# Side-chain choices in a minibinder against a tetratricopeptide repeat protein

The target is a tetratricopeptide repeat protein from Cyanophyceae.

Target sequence: MHCLAIIYANQGDVEKAIAFYQQSLELKEKIGDVQGKTATFAMLGQLLAAQGDFDQALNYLQQSLKILQHLRSPDAEIVKEIIAEVEQMDGDRKFARGI

Starting binder sequence: MSSSEEELSEKQKELLLKILNNAEKLNFKSPEVEEKLKNSKDGKSRRKLIRFKLEKAKTVEEGLELLEELDKDYQEILSQ

Here is the predicted structure of the unmutated complex.
């Protein structure tokens, strides 16, 4: 999958972005911004997947999905699509390694 | 290694635009935010400008800063 190679050229910038969004997530939890938390979890998940950390990426994405499903929001379909893409990226990597 | 480290590849740009699109859909679809956006003179124009800048971004850092601007814009709308 191309996504890992796409971001590797500037890992320091991506790490800064992840740190910013973790701080943003802490604020949104503190103020009870449920909708903002779903977006932040999804952004963190996508950035971590681009860094190759598929386990943490899926952890954040599942937290976003859980919130959206509890709210019965149609936005859950957006996050399900993201999860499917990340799982495909992870499966492609495991296939190349496992075989 | 010269311009490839400093310049976004087409696939890097596609990934960042996808993240931007997903962030917009998740942040700005709530009825509360949509109502406050209608009252914001520059809200829609600011988001269009962020997207336009991302399409022209030349570095990963620049692209990621624009995603941060989107999150801050969301928080600004909520604080109105």
């Amino acid at each position: 999958m191309h996504c890992l190679a796409i971001i590797y050229a500037n890992q320091g910038d991506v790490e800064k972005a992840i740190a910013f969004y973790q701080q943003s997530l802490e604020l949104k939890e503190k103020i009870g911004d449920v909708q903002g938390k779903t977006a932040t979890f999804a952004m963190l998940g996508q950035l971590l997947a681009a860094q190759g950390d598929f386990d943490q990426a899926l952890n954040y994405l599942q937290q976003s999905l859980k919130i959206l499903q509890h709210l019965r929001s149609p936005d859950a379909e957006i996050v399900k699509e993201i999860i499917a893409e990340v799982e495909q990226m992870d499966g492609d990597r495991k296939f190349a390694r496992g075989i | 290694m010269s311009s490839s480290e400093e310049e976004l590849s087409e696939k890097q740009k596609e990934l960042l635009l996808k993240i931007l699109n997903n962030a917009e859909k998740l942040n700005f679809k709530s009825p509360e935010v949509e109502e406050k956006l209608k009252n914001s003179k520059d809200g829609k124009s600011r988001r269009k400008l962020i997207r336009f800048k991302l399409e022209k971004a030349k570095t990963v850092e620049e692209g990621l800063e624009l995603l941060e601007e989107l999150d801050k814009d969301y928080q600004e709308i909520l604080s109105q």

Every structure and binding outcome here is computed rather than measured.

## Trial 1

With p.Glu61Asp + p.Leu64Phe + p.Glu68Pro in the binder's fourth helix, predicted affinity decreases. The original residues line up along target Asp13, Val14, Ala17, Phe20 and Tyr21, whereas the variant cannot be placed reliably. Proline lacks the backbone NH that helical hydrogen bonding needs, so it is a natural suspect, though the bulkier Phe64 may also matter. The starting design remains the parent sequence, the best so far and the basis for new substitutions.

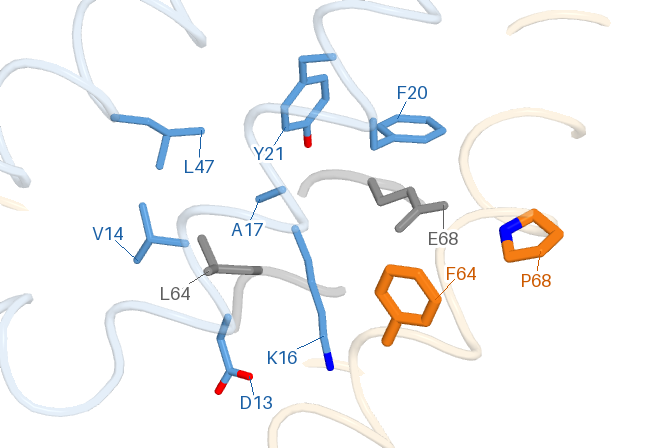
Binder p.Leu64Phe + p.Glu68Pro laid onto the earlier pose, with old side chains gray, new ones orange, and target residues including Ala17, Phe20 and Tyr21 blue. Here and below, any dashes link polar atoms that lie close in one sampled model; the text follows the consensus of the predictions, so the two can differ.

## Trial 2

The pair p.Gln12Ser + p.Glu68Phe makes predicted affinity rise sharply. In helix 1, Ser12 gives up glutamine's hydrogen bond to the backbone of target Ile6 and only grazes target Ile7. In helix 4, Glu68 lies against target Phe20, with a backbone hydrogen bond to target Tyr21, while Phe68 nestles against both rings and target Ala17. Covering this nonpolar patch with a ring instead of a charge probably explains the gain, although neither substitution is tested alone. Both enter the parent sequence.

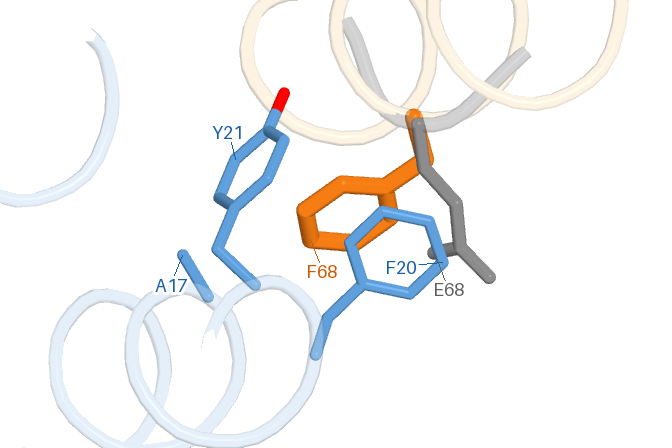
Binder p.Glu68Phe beside target Ala17, Phe20 and Tyr21.

## Trial 3

For p.Lys18Pro + p.Leu26Phe + p.Tyr74Phe, the predicted effect is strongly negative, and no dependable binding mode emerges. In the parent sequence, Leu26 sits among target Ala39, Asp75, Ile78 and Val79, and Tyr74 hydrogen-bonds to target Asp33 and the backbone of target Gly36. Phenylalanine may crowd the first site and lacks the hydroxyl for the second, while proline could distort helix 1. None is kept.

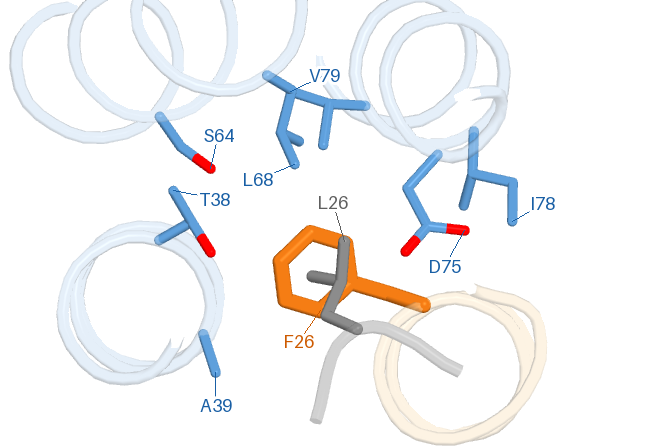
Binder p.Leu26Phe among target Ala39, Asp75, Ile78 and Val79.

## Trial 4

After p.Met1Tyr + p.Leu15Tyr + p.Leu16Trp + p.Ser30Asn, predicted affinity falls steeply. Beforehand, binder Leu15 touches target Leu4 and binder Ser30 touches target Gln35, while the other two positions have no stable partner. Adjacent large aromatics might disturb helix 1, but the variant's placement is too uncertain for contacts to explain the result. The parent sequence stays.

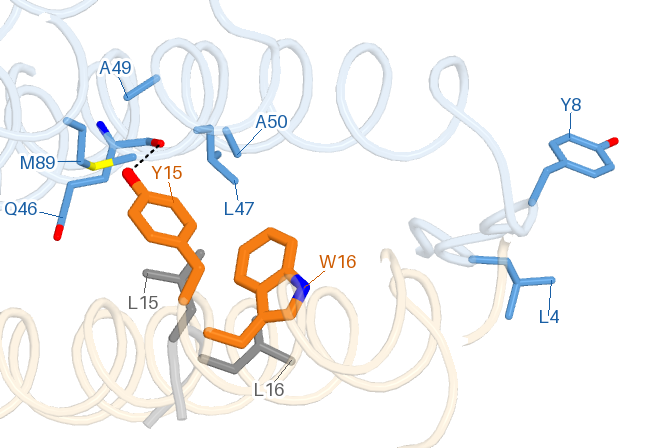
Binder p.Leu15Tyr + p.Leu16Trp near target Leu4, Gln46, Ala50 and Met89.

## Trial 5

Introducing p.Asn27Gln + p.Gln75Val increases predicted affinity. Binder Asn27 only brushes target Gly36 and Ala39, whereas glutamine, one methylene longer, rests properly against that alanine. In helix 4, position 75 trades target Lys28 for target Leu27, a sensible partner for nonpolar valine. Either change in packing could be responsible, and both substitutions are carried forward.

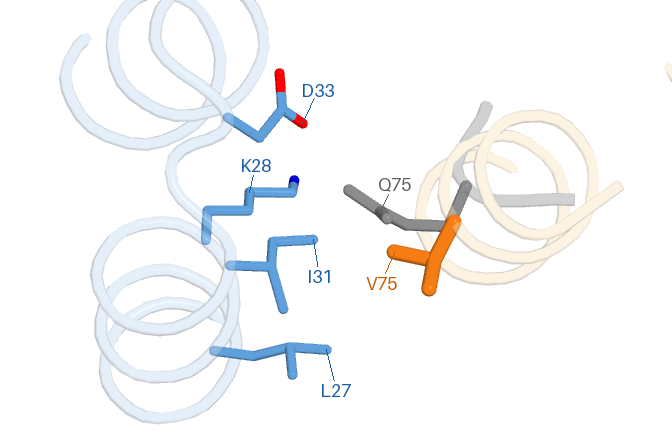
Binder p.Gln75Val with target Leu27, Lys28, Ile31 and Asp33.

## Trial 6

The set p.Ser9Val + p.Ala23Val + p.Val60Leu + p.Leu67Ala brings a large decrease in predicted affinity. Binder Val23 reaches target Ala39 and Ala42 as well as Met43, but the binder shifts, and its Asn22 loses target Gln46 and Ile82. Binder Ala67 also lacks leucine's backbone hydrogen bond to target Tyr21. Extra bulk at 23 and less at 67 may change how the helices sit, so local gains come with losses nearby. The set is dropped.

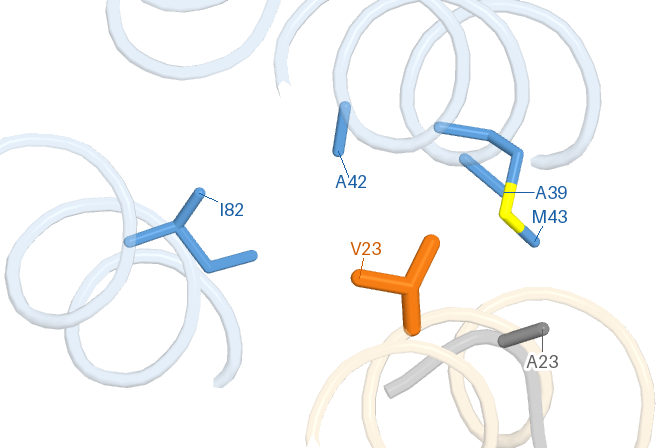
Binder p.Ala23Val facing target Ala39, Ala42, Met43 and Ile82.

## Trial 7

With p.Ile19Leu + p.Leu26Ile + p.Asp71Met, predicted affinity falls a long way, and the complex is no longer modelled with confidence. Binder Asp71 normally hydrogen-bonds to target Ser24 and forms a salt bridge with target Lys28, a role methionine cannot fill. Isoleucine branches closer to the backbone than leucine and may fit less well beside target Ile78 and Val79. The parent sequence is unchanged.

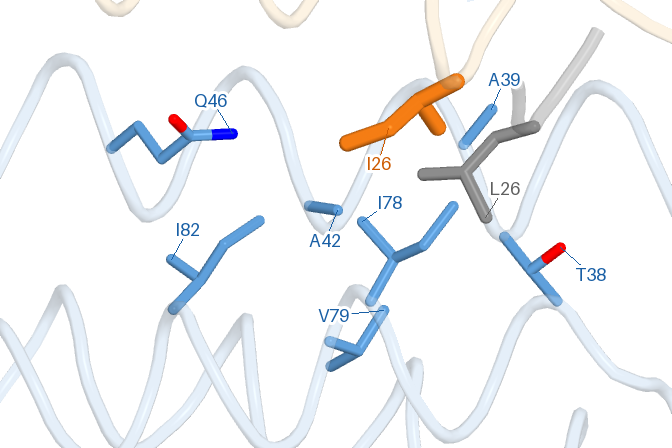
Binder p.Leu26Ile next to target Ala39, Ile78 and Val79.

## Trial 8

Combining p.Leu26Trp + p.Lys72Asp has a strongly negative predicted effect. Binder Trp26 still meets target Ala39, Ile78 and Val79, but loses target Asp75 and the backbone hydrogen bond to target Gln35. The short Asp72 gives up lysine's contact with target Phe20. The binder moves, which suggests that tryptophan may be too large for the leucine's site. Neither substitution is retained.

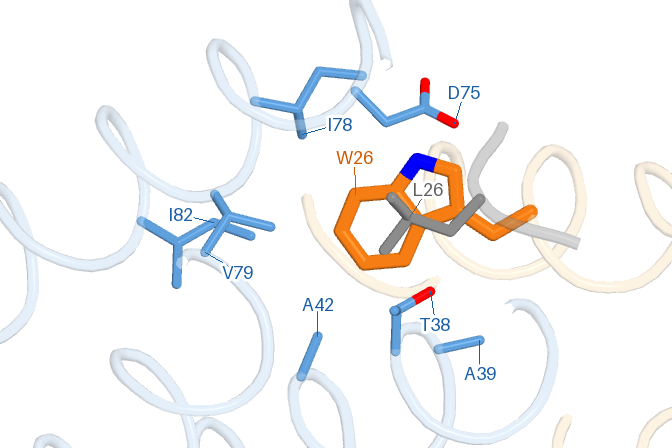
Binder p.Leu26Trp with target Ala39, Ala42, Ile78 and Val79.

## Trial 9

Under p.Ile19Leu + p.Asn22Met + p.Asp71Met + p.Tyr74Leu, predicted affinity decreases greatly, and the binder's position becomes uncertain. Three hydrogen-bonding side chains disappear together: Asn22, which engages target Gln46; Asp71, which engages target Ser24 and Lys28; and Tyr74, which engages target Asp33 and Gly36. Nonpolar replacements probably leave these polar target groups without partners. The variant is set aside.

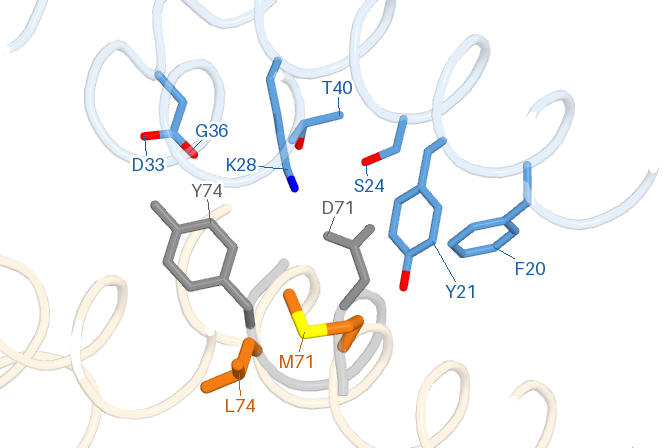
Binder p.Asp71Met + p.Tyr74Leu laid onto the earlier pose, near target Ser24, Lys28, Asp33 and Gly36.

## Trial 10

The substitutions are p.Ser4His + p.Ile19Ser, and predicted affinity falls sharply. His4, in the binder's opening loop, gains hydrogen bonds to target Gly12 and Glu15, and Ser19 still touches target Gln46. However, the binder repositions, separating its Ala23 from target Met43 and breaking the bond from its Leu26 backbone to target Gln35. The new loop contacts apparently fail to compensate, and serine may be too polar at 19. The parent sequence stands.

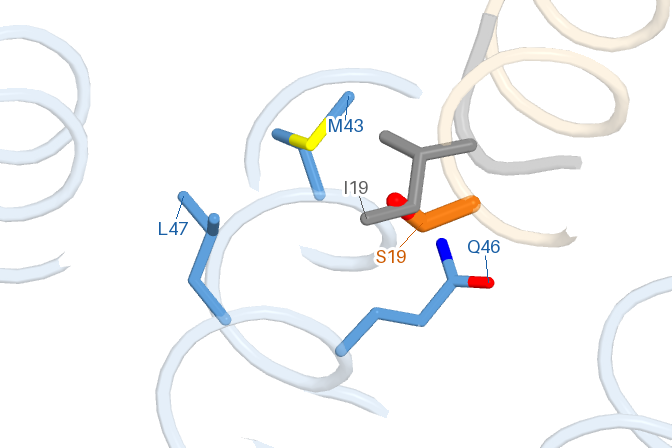
Binder p.Ile19Ser near target Met43, Gln46 and Leu47.

## Trial 11

With p.Ile19Leu + p.Leu64Met, predicted affinity is essentially unchanged. As the binder shifts, position 19 moves from target Gln46 to target Met43 and Leu47, and Met64 keeps target Ala17 while losing target Asp13 and Val14. Both sites seem to tolerate a similar nonpolar residue, which suggests that p.Ile19Leu is not the main problem in trials 7 and 9. The pair is not adopted.

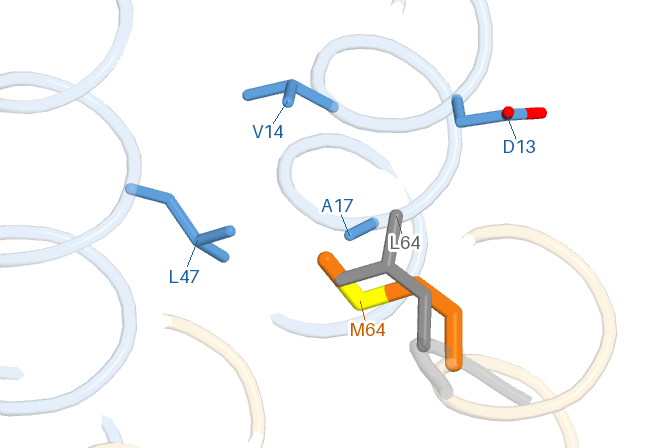
Binder p.Leu64Met beside target Asp13, Val14, Ala17 and Leu47.

## Trial 12

For p.Leu15Ala + p.Lys25Arg + p.Tyr74Phe, the predicted effect is heavily negative. Binder Ala15 meets target Leu4, Ala5 and Ile7, and Arg25 adds a salt bridge to target Glu81. Yet Phe74 holds none of tyrosine's contacts with target Lys28, Asp33 and Gly36. The hydroxyl is the only difference between these side chains, so its hydrogen bonds plausibly hold the ring in place. All three substitutions are discarded.

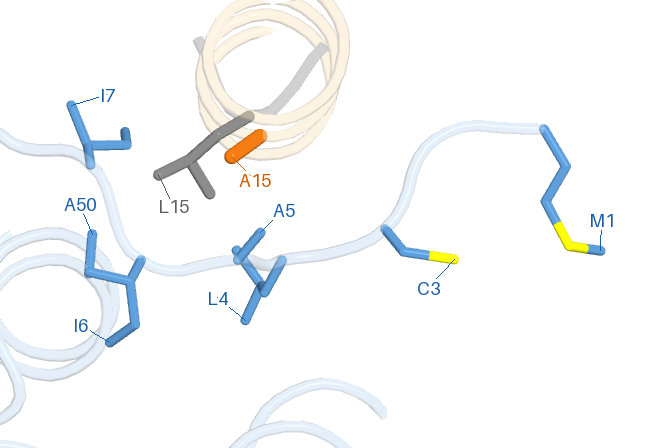
Binder p.Leu15Ala with target Leu4, Ala5, Ile6, Ile7 and Ala50.

## Trial 13

Making p.Lys11Tyr + p.Ser30Thr + p.Leu78Ile gives a positive predicted effect. Binder positions 11 and 30 keep their respective partners, target Cys3 and Gln35, while Ile78 only skims target Ile31 and Asp33, the latter a firmer contact for leucine. Elsewhere, binder Glu65 gains a salt bridge to target Lys16. These modest differences do not clearly explain the improvement. The variant becomes the parent sequence.

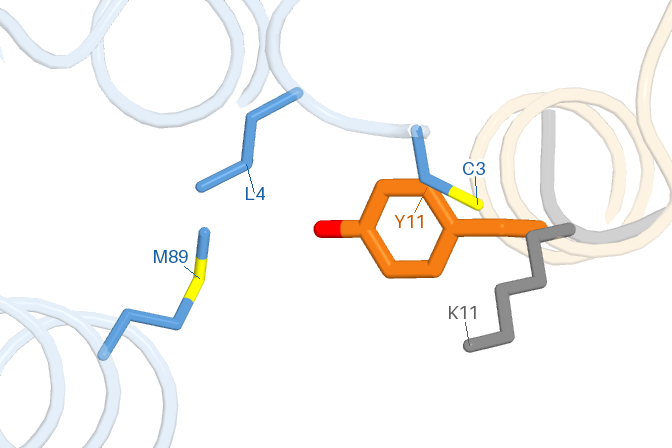
Binder p.Lys11Tyr near target Cys3, Leu4 and Met89.

## Trial 14

After p.Asp71Ser + p.Ile78Leu, predicted affinity decreases steeply, and no trustworthy arrangement of the complex appears. Leu78 merely restores a residue that earlier parent sequences carry, so suspicion falls on position 71. Serine can hydrogen-bond, but it is shorter than aspartate and has no charge to pair with target Lys28. Polarity alone seems insufficient here, and the parent sequence keeps Asp71 and Ile78.

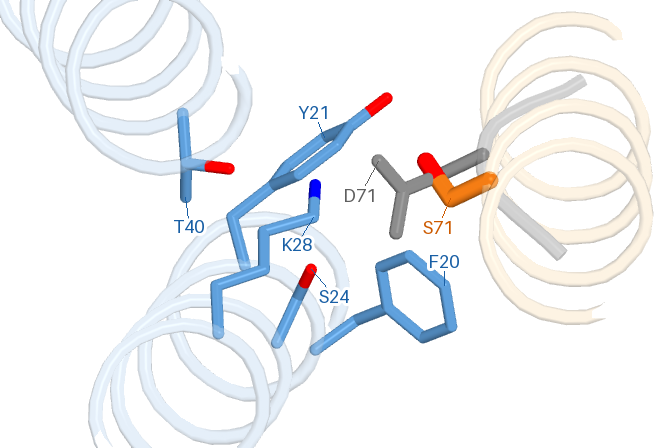
Binder p.Asp71Ser laid onto the earlier pose, beside target Phe20, Tyr21, Ser24 and Lys28.

## Trial 15

The pair p.Thr30Gly + p.Leu64Arg produces a large fall in predicted affinity. Glycine loses the binder loop's contact with target Gln35. Arg64 leaves target Asp13 and Ala17 for target Leu47, and the displaced binder also loses helix 4 contacts with target Asn10 and Lys16. A long, charged side chain probably suits this spot less than leucine or methionine does. Neither substitution goes forward.

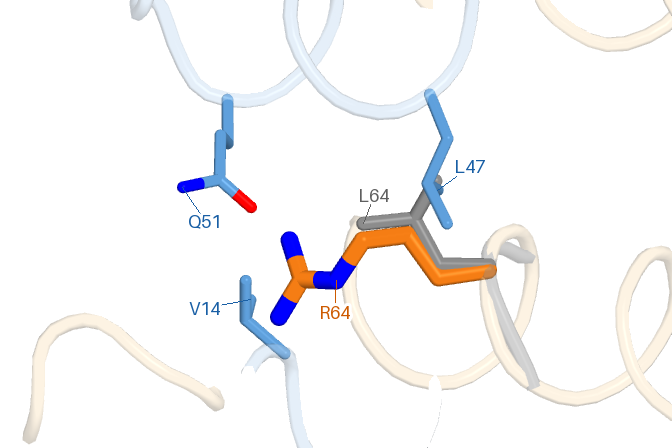
Binder p.Leu64Arg with the old binder laid onto the new pose, near target Val14, Leu47 and Gln51.

## Trial 16

With p.Glu5Ser + p.Leu15Tyr + p.Ile19Ala + p.Glu61Lys, predicted affinity rises. Where binder Leu15 hardly reaches target Ala50, Tyr15 lies against target Gln46, Ala50 and Met89 and hydrogen-bonds to that glutamine's backbone. One helical turn away, the smaller Ala19 exchanges target Gln46 for Met43, perhaps making room for the ring. Ser5 adds hydrogen bonds to target Asn10 and Asp13, and Lys61 removes a like-charge pairing with the same aspartate.

All four join the parent sequence and share the credit. Tyr15 also appears in the unfavorable trial 4, so its presence alone guarantees nothing.

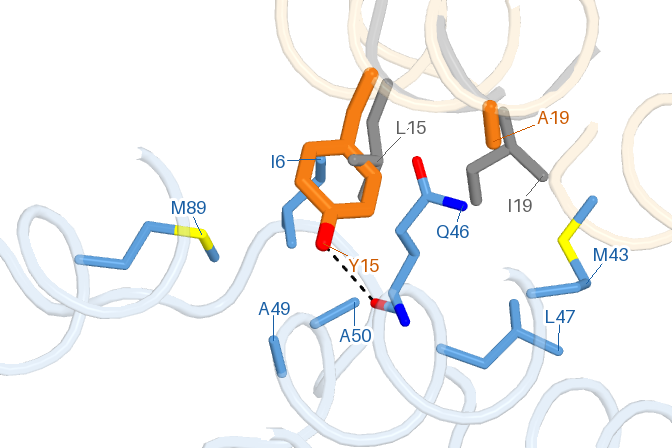
Binder p.Leu15Tyr + p.Ile19Ala against target Met43, Gln46, Ala50 and Met89.

## Trial 17

The combination p.Ser5Asn + p.Leu67Thr + p.Tyr74Arg decreases predicted affinity greatly. Binder Arg74 forms a salt bridge with target Asp33, but loses tyrosine's bond to the target Gly36 backbone and its contact with target Lys28. Asn5 loses the loop's hydrogen bonds, and Thr67 gives up target Met43 while adding a bond to target Tyr21. The binder shifts, and the new polar interactions appear not to replace what is lost. The parent sequence is retained.

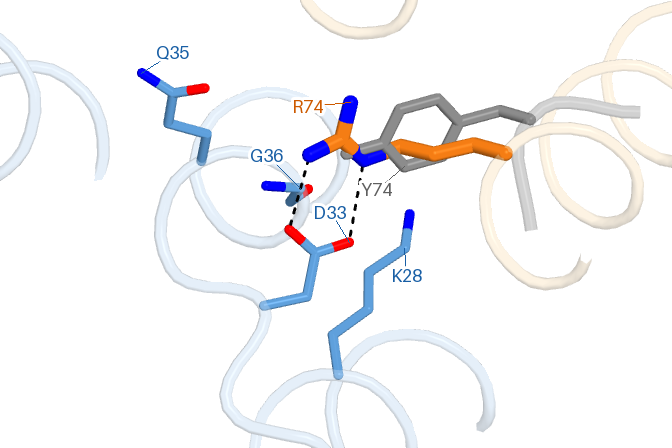
Binder p.Tyr74Arg among target Lys28, Asp33, Gln35 and Gly36.

## Trial 18

Following p.Phe68Trp + p.Tyr74Leu, predicted affinity falls far below that of the parent sequence. Binder Trp68 keeps target Phe20 but loses target Ala17 and Tyr21, and Leu74 finds no lasting partner. The binder moves, and its Tyr15 no longer bonds to target Gln46. Tryptophan may be oversized, although losing Tyr74 could account for much of the decline. The pair is rejected.

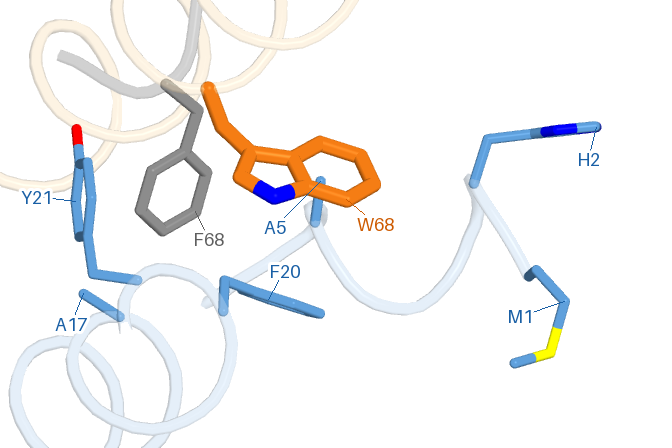
Binder p.Phe68Trp beside target Ala17, Phe20 and Tyr21.

## Trial 19

For p.Tyr15Lys + p.Leu67Phe + p.Ile78Arg, the predicted effect is strongly negative, with no reliable placement of the binder. Charged side chains replace the ring that covers target Ala50 and Met89 and the isoleucine beside target Ile31, while position 67 grows next to target Met43. Poorer nonpolar packing and crowding are both plausible causes. The parent sequence stays as it is.

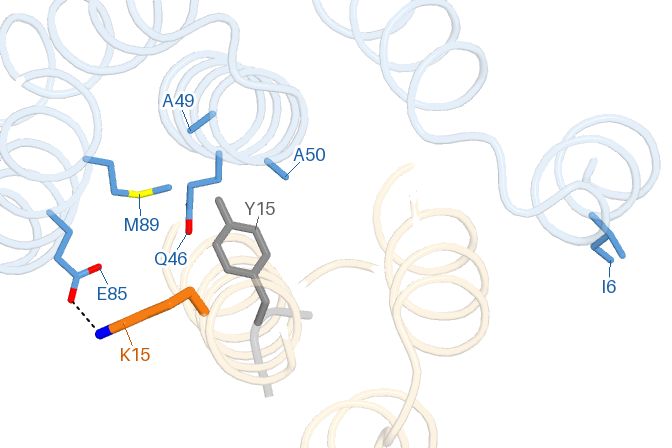
Binder p.Tyr15Lys near target Gln46, Ala50, Glu85 and Met89.

## What this target wants from a binder

The best design comes from trial 16 and accumulates the substitutions of trials 2, 5, 13 and 16. Its predicted affinity is far above that of the start, and its interface is modelled with confidence.

Final binder sequence: MSSSSEELSEYSKEYLLKALNNAEKLQFKTPEVEEKLKNSKDGKSRRKLIRFKLEKAKTVKEGLELLFELDKDYVEIISQ

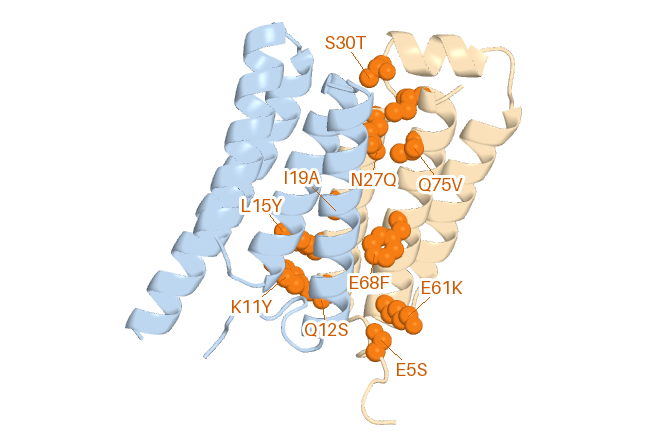
The whole final complex, with the target pale blue, the binder pale orange, and side chains that differ from the start as orange spheres.

Because the substitutions always come in groups, preferences at single positions are inferences. On binder helix 4, the predictions favor Phe68 over the patch formed by target Ala17, Phe20 and Tyr21, supported by Leu67 and a leucine-sized nonpolar residue at 64. They also favor two specific polar anchors: Asp71 for target Ser24 and Lys28, and Tyr74 for target Asp33 and Gly36. Nonpolar Val75 and Ile78 extend the interface to target Leu27 and Ile31.

On helix 1, the predictions favor Leu26 against target Ala39, Ile78 and Val79, Asn22 bonding to target Gln46, and Tyr15 paired with a small Ala19. Near target Asp13, they prefer Ser5 and Lys61 to glutamates.

The things to avoid, by these predictions, are proline within the contacting helices, charged residues at 15, 64 or 68, tryptophan at 26 or 68, and replacing Leu26, Asp71 or Tyr74. Every variant that alters one of those three, even conservatively, has much lower predicted affinity.